Scientist: The binder covers a surface where hydrophobic helices meet a charged strand and nearby loops. The target is a DUF930 domain-containing protein from Hyphomicrobiales, possibly just one domain of it, and the binder is a nanobody, numbered sequentially along its chain.

Target: MVRTAVASIIAALILFSGPASASDKLQKHLEDILKRMDPATRLEQVCDAEAMKRINRDNRELRIDRSVVSAITEPRVKGDTLSGSGAAFRSRGKWYQYSFTCKATPDRLRVISFEYKVGHEIPEAQWSQHGLYQ

Starting nanobody: QVQLVESGGGLVQAGGSLRLSCAASGYDRRYRFMGWFRQAPGKEREGVAAMSSSGGSTLYADSVKGRFTISRDKGKNTVYLQMDSLKPEDTATYYCAAFVNFFGEGNPDQWGQGTQVTVSS

Backbone model:
Amino acid sequence: MVRTAVASIIAALILFSGPASASDKLQKHLEDILKRMDPATRLEQVCDAEAMKRINRDNRELRIDRSVVSAITEPRVKGDTLSGSGAAFRSRGKWYQYSFTCKATPDRLRVISFEYKVGHEIPEAQWSQHGLYQ
Amino acid sequence: QVQLVESGGGLVQAGGSLRLSCAASGYDRRYRFMGWFRQAPGKEREGVAAMSSSGGSTLYADSVKGRFTISRDKGKNTVYLQMDSLKPEDTATYYCAAFVNFFGEGNPDQWGQGTQVTVSS
Repeated sequence: MVRTAVASIIAALILFSGPASASDKLQKHLEDILKRMDPATRLEQVCDAEAMKRINRDNRELRIDRSVVSAITEPRVKGDTLSGSGAAFRSRGKWYQYSFTCKATPDRLRVISFEYKVGHEIPEAQWSQHGLYQ
Repeated sequence: QVQLVESGGGLVQAGGSLRLSCAASGYDRRYRFMGWFRQAPGKEREGVAAMSSSGGSTLYADSVKGRFTISRDKGKNTVYLQMDSLKPEDTATYYCAAFVNFFGEGNPDQWGQGTQVTVSS
């Protein structure tokens, strides 16, 4: 079930639409931006956005502000489902591994289902090899 | 960490053209987009154009559509902004930027130093 959850898109709004606007205009700009992405990029972007939304909802203290579904290992694509065990999110300046399964609609504008399991903190010594940063 | 270095700015008369370049050292596949922002004095920084790392996605602000073209060099980590039919209102500092998440708080993740574009009437 998707409650009228618009993923946090402040950068996309600033980049192409200017100051924040009414929620209807926000949703339309989101769809317009997503439609301009190639399908592979769209799938990754909607799944990263859903990960941040869902994990933050379930773990409000984490305040996750970045997600990279391909951080440690490349995720698998099957149809419109993206899954993997080498994803990472950033929480308050630290990175944590997570695994996930993300199923999108055929147009990849929305996420149908998202499951995840938060793993371990990634030691700072390992960040550079995975392209992670503070 | 990716470092972004812009070049190609300058002074040009209205109707003229400039080509901005942004060289990214330390290519990193986690950055899904690179693009350009601009900021005029007394105004908020605004997006101009962005391109996905795959090159399959391009986005433009309405104010520059048809006049500006973003492109990339597949053999190098360099993104270009071709600016044609320049107008005085295009005068701004132009910044290269890179994004991990297109939809995320506090984006972009990396900024260049900026290059000045001045369009005289």

How should I read the comparisons?

Colleague: All structures and effects on binding here come from computation, not from experiment. Each candidate is made from the reference, the best design so far, and compared with it. Mutations are always in the nanobody.

Scientist: What happens with L59R in CDR2 and F102T in CDR3?

Colleague: Predicted affinity decreases sharply, and the complex cannot be modelled reliably. L59 lies against the target's F16 and R36, and F102 against its A12, L15, F16, I33 and M37. Placing a positive charge near R36 and removing the aromatic ring could each be costly, but their effects cannot be separated.

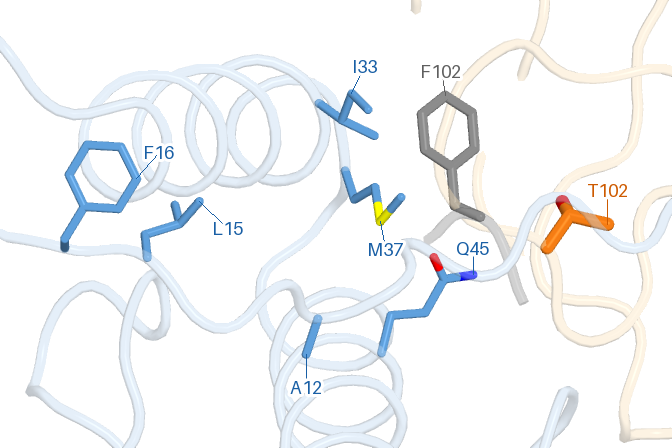
F102T by target A12, L15, F16, I33, M37 and Q45, with the old side chain gray, the new one orange and target residues blue. Dashes in these pictures mark polar contacts in a single prediction; the discussion ignores those that don't recur across predictions.

Scientist: And S57Q, in CDR2?

Colleague: It is strongly disfavored by the calculation, with no dependable binding geometry. Serine touches target M37 and hydrogen-bonds to both the backbone and side chain of D38. Glutamine is probably too long for that close fit.

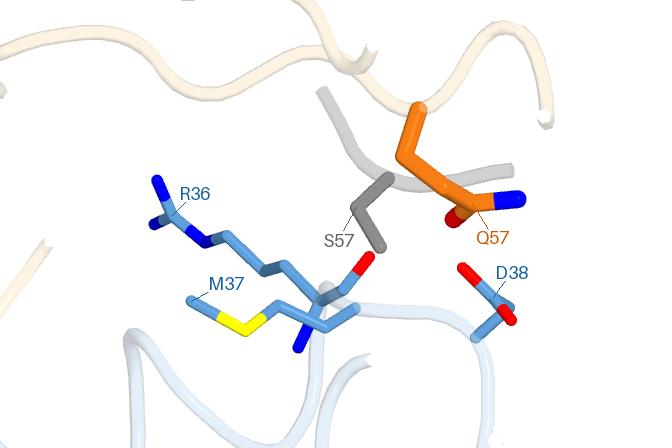
S57Q beside target R36, M37 and D38.

Scientist: What about F102Y?

Colleague: This is expected to be a weaker binder. Tyrosine keeps target I33, M37 and the backbone hydrogen bond to Q45, but the binder shifts and the ring loses A12, L15 and F16. The added hydroxyl seems ill suited to that nonpolar patch.

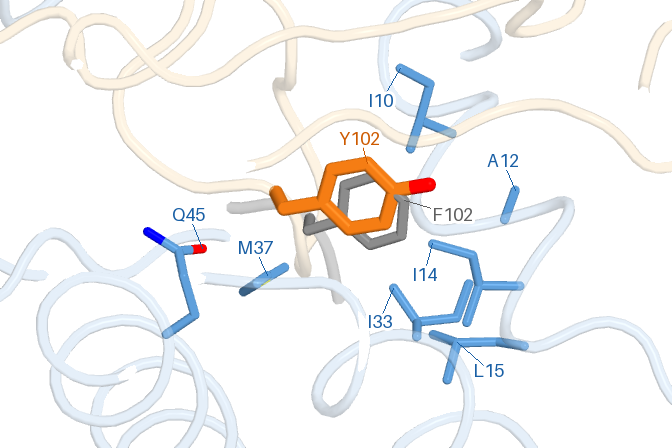
F102Y among target residues including A12, L15, I33 and M37.

Scientist: And F102E?

Colleague: It is predicted to impair binding severely, and the binder's placement becomes uncertain. Glutamate would put a charge where phenylalanine meets the target's hydrocarbon side chains, which cannot compensate it for lost water.

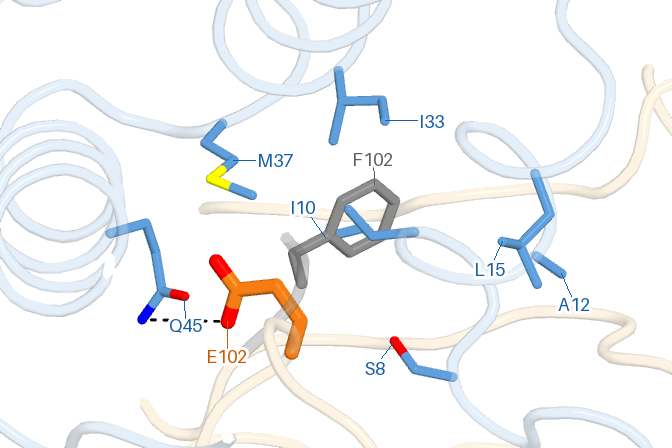
F102E with target A12, L15, I33, M37 and Q45 among its neighbors.

Scientist: Further along CDR3, what does E105D do?

Colleague: Predicted affinity decreases greatly, and no trustworthy complex emerges. E105 bonds to target R66 through its backbone, so the contacts don't explain why a shorter side chain matters. Aspartate might alter the loop's shape.

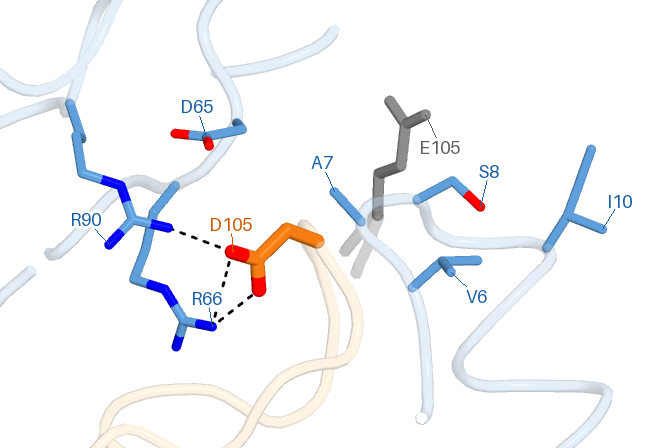
E105D near target residues including S8, D65, R66 and R90.

Scientist: How does N107R, in the same loop, fare?

Colleague: It is predicted to weaken binding. Asparagine's hydrogen bond to target R66 gives way to one from the binder's backbone. The binder moves, its R29 gains a salt bridge to target E74, and F102 and F103 lose target A12. Two nearby arginines may repel each other.

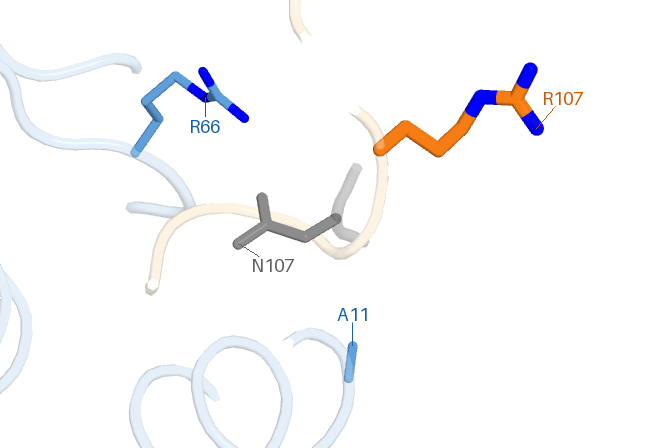
N107R with target A11 and R66.

Scientist: Suppose we combine R32Y in CDR1 with N101L in CDR3?

Colleague: The calculation heavily disfavors the pair and cannot settle on a bound arrangement. R32 forms a salt bridge with target E44 and a hydrogen bond to S70, while N101 touches M52 and bonds to the backbone of S67. Tyrosine lacks the charge and leucine the polar group, so either could be responsible.

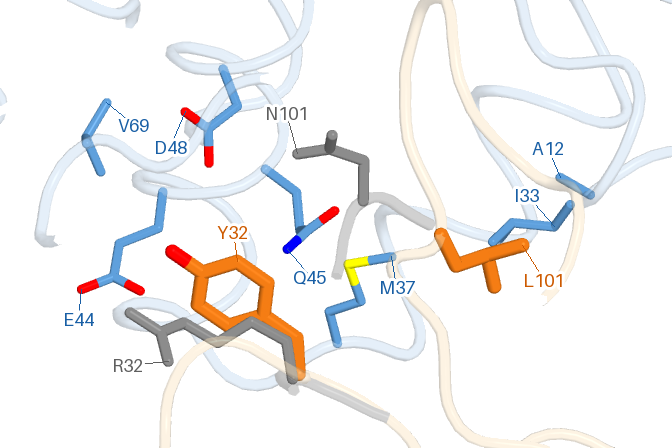
R32Y and N101L, laid onto the earlier design's pose, near target E44, Q45 and D48.

Scientist: What about E105Q?

Colleague: Predicted affinity is essentially unchanged, so the reference stays. The backbone bond to target R66 goes, and glutamine only grazes S8, D65, R66 and R90. The binder's R29 gains a salt bridge to target E74, perhaps compensating. Given the aspartate result, length may matter more here than charge.

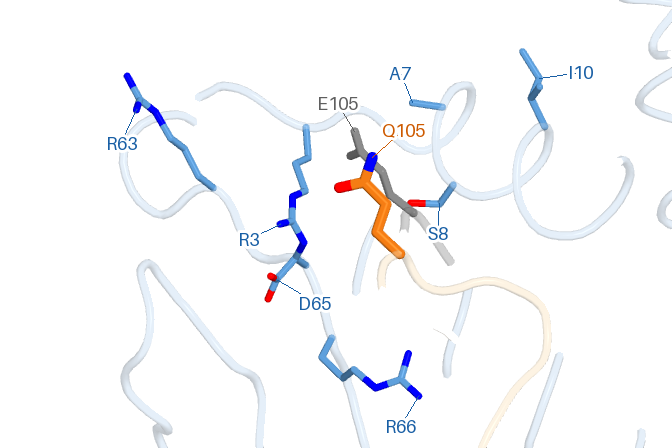
E105Q near target residues including S8, D65 and R66.

Scientist: And F102W together with E105Q?

Colleague: That candidate is expected to bind more weakly. The binder repositions, with Q105 against target D65. Tryptophan keeps I33 and M37 and reaches I10, but loses A12, L15 and F16. Since E105Q alone is about neutral, the bulkier ring is the likely cause.

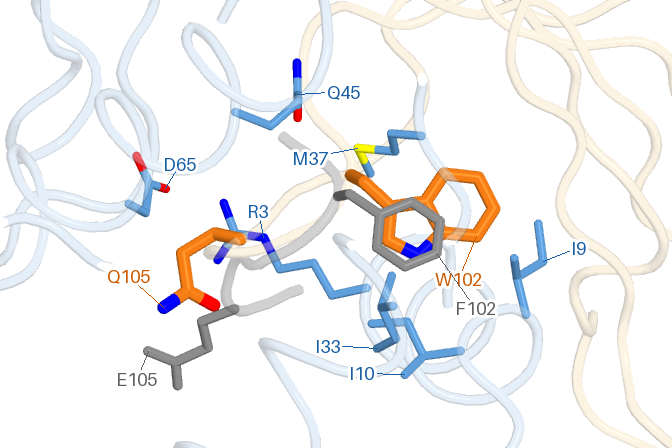
F102W and E105Q with target residues including I10, I33, M37 and D65.

Scientist: What comes of R30S in CDR1 plus N107D?

Colleague: Predicted affinity increases, and this becomes the reference. S30 keeps the hydrogen bond to the backbone of target G131 but leaves Y133, which the binder's Y31 now touches. D107 bonds to target S8 and, through its backbone, to R66. In the shifted complex, V100 gains a backbone bond to target Q45. An acid may suit the vicinity of R66, but neither mutation can be credited alone.

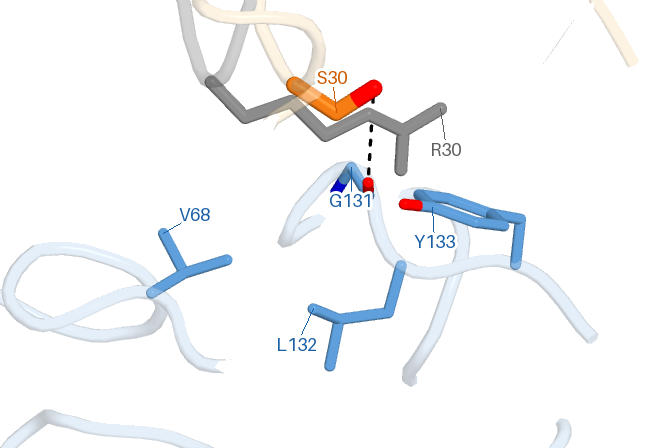
R30S beside target V68, G131, L132 and Y133.

Scientist: From there, what does P108K in CDR3 do?

Colleague: It is predicted to weaken binding considerably. Proline just brushes target A12, and lysine just brushes R66. Yet the binder moves, separating S30, V100 and N101 from target G131, V68 and R66, respectively. Proline's rigidity may help hold the loop in shape.

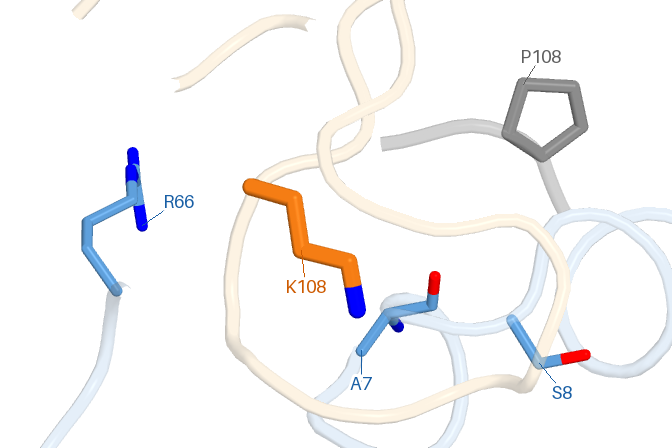
P108K near target A7, S8 and R66, with the old binder laid onto the new pose.

Scientist: And reverting with S30R while adding N101R?

Colleague: A much weaker binder is expected. R30 bonds to the backbone of target A71 instead of G131. R101 keeps the bond to S67 but brings its positive charge near R66, which loses contacts with the binder's E105 and D109. Repulsion is plausible, though the reversion may contribute.

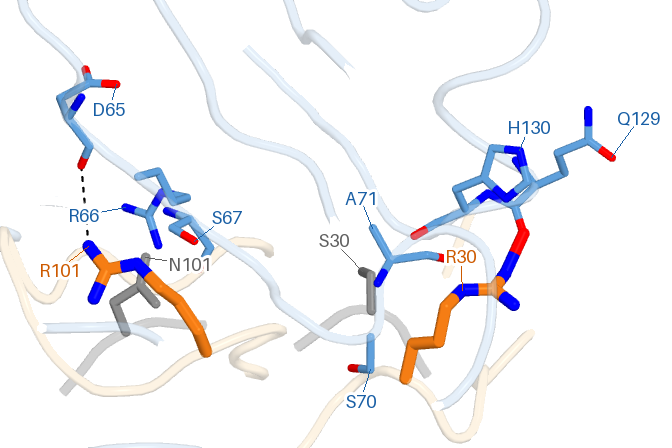
S30R and N101R with target residues including R66, S67, A71 and H130.

Scientist: What about V100N, in CDR3?

Colleague: It is favored by the calculation and carried into the reference. Like valine, asparagine touches target V68 and bonds to Q45 through its backbone. The binder shifts, and S30 lets go of target G131. These contacts don't account for the gain.

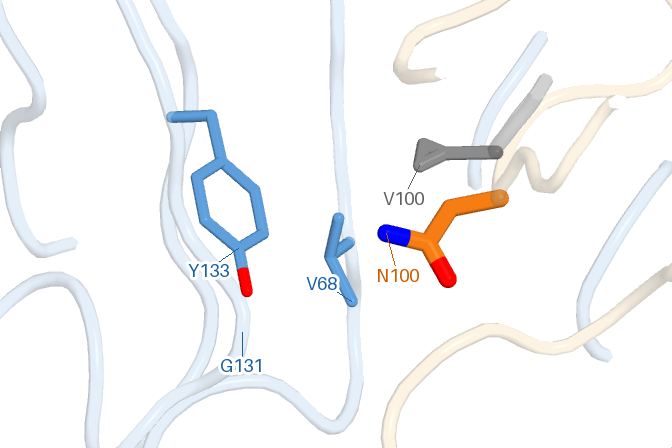
V100N with target V68, G131 and Y133.

Scientist: How do G106A and P108T, both in CDR3, work together?

Colleague: They are predicted to impair binding substantially. Both original residues only skim target R66. Alanine now meets A7, threonine has no lasting partner, and the binder's N101 and D107 lose contacts with R66. Replacing flexible glycine or rigid proline could distort the loop, and I can't apportion the effect.

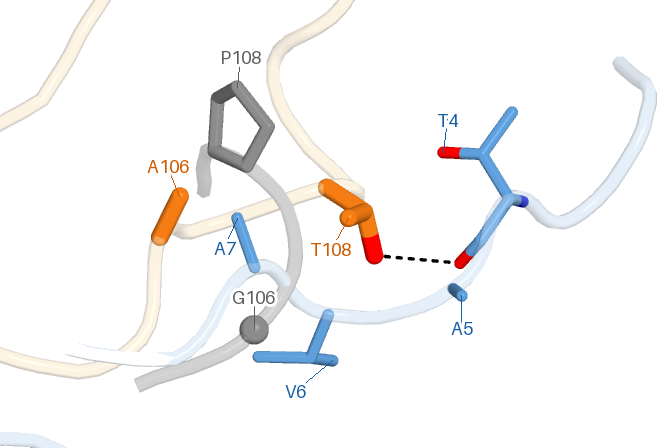
G106A and P108T near target T4, A5, V6 and A7.

Scientist: Back in CDR2, what about G56L?

Colleague: Predicted affinity decreases. Glycine hardly reaches target D38, whereas leucine presses against it and the binder shifts. Hydrocarbon is a poor partner for a carboxylate, and the loop may also need glycine's flexibility.

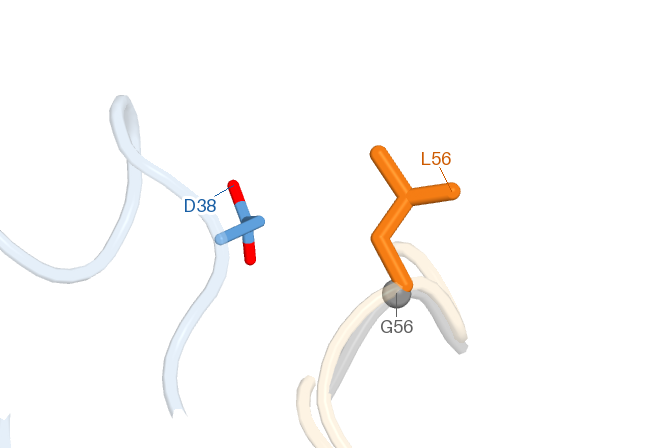
G56L next to target D38.

Scientist: And N101R with F103P, in CDR3?

Colleague: The calculation disfavors this by a wide margin and leaves the binding mode unresolved. N101 rests on target R66 and bonds to the backbone of S67, while F103 nestles against L30, I33, L34 and M37. Arginine risks repulsion, and proline removes the aromatic ring and constrains the backbone. Either might suffice.

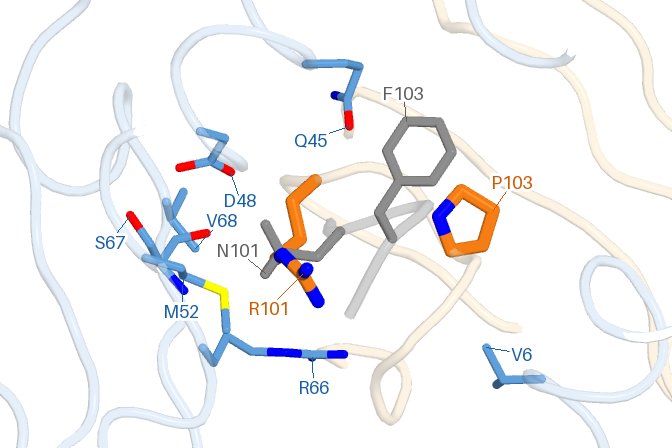
N101R and F103P with target residues including Q45, M52, R66 and S67.

Scientist: What does S57H do?

Colleague: It is expected to give a far weaker binder. Histidine touches target R36, M37 and D38 and bonds to the backbone of R36, but serine's hydrogen bonding to D38 is gone. The binder's R32 also loses target S70 as the complex rearranges. As with glutamine, the larger side chain seems not to fit.

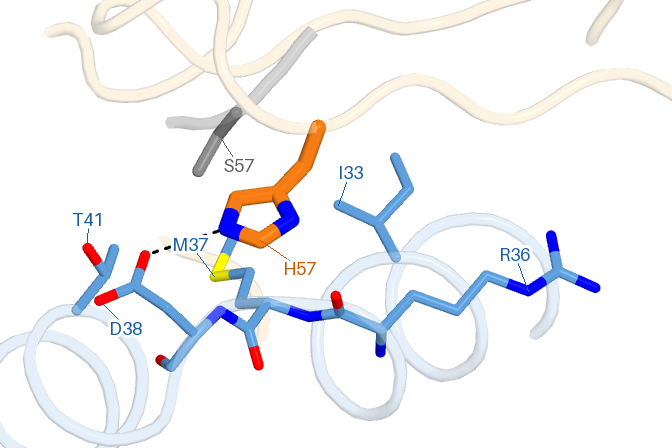
S57H beside target I33, R36, M37, D38 and T41.

Scientist: And S54N, also in CDR2?

Colleague: It is predicted to strengthen binding and becomes the reference. Serine scarcely contacts target D38, but with a shift of the binder, asparagine hydrogen-bonds to D38 and T41. Its longer reach and an amide that both donates and accepts probably explain the gain.

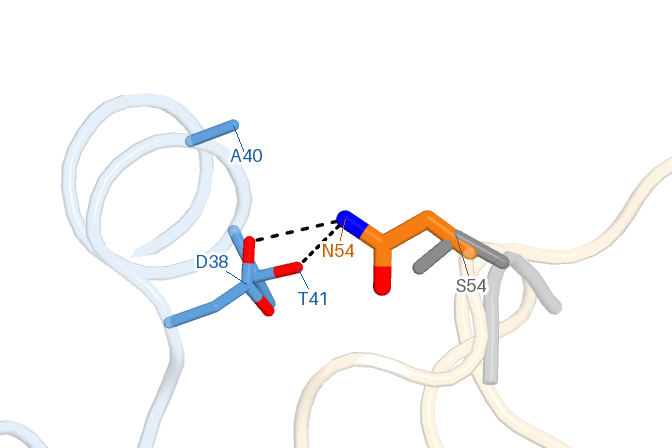
S54N with target D38, A40 and T41.

Scientist: Which design is best overall?

Colleague: The one carrying R30S, S54N, V100N and N107D. Its predicted affinity is far above that of the start, and its interface is modelled with confidence.

Final nanobody: QVQLVESGGGLVQAGGSLRLSCAASGYDRSYRFMGWFRQAPGKEREGVAAMSSNGGSTLYADSVKGRFTISRDKGKNTVYLQMDSLKPEDTATYYCAAFNNFFGEGDPDQWGQGTQVTVSS

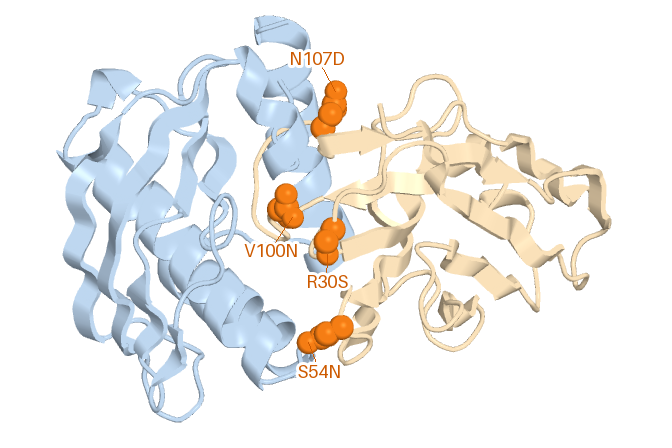
The whole final complex, with the target pale blue, the binder pale orange and side chains that differ from the start as orange spheres.

Scientist: So what does this target want from a binder?

Colleague: The predictions favor a hydrophobic center with polar edges. The binder's F102 and F103 cover target F16, L30, I33, L34 and M37, supported by F33 on M37, T41 and Q45. At 102, phenylalanine is preferred to more polar or bulkier replacements. Around target D38, the favored arrangement is a small serine at 57, glycine at 56 and a hydrogen-bonding asparagine at 54. Asparagine is also preferred to valine at 100, for unclear reasons.

On the charged side, the binder's R32 pairs with target E44 and E74, D109 pairs with R66, and N101 bonds to the backbone of S67, though none is tested alone. D107 is favored in combination with S30, and position 105 accepts glutamate or glutamine. The predictions argue against aspartate at 105, bulk at 56 or 57, positive charges near target R66, and changes to the glycine and proline that may shape CDR3.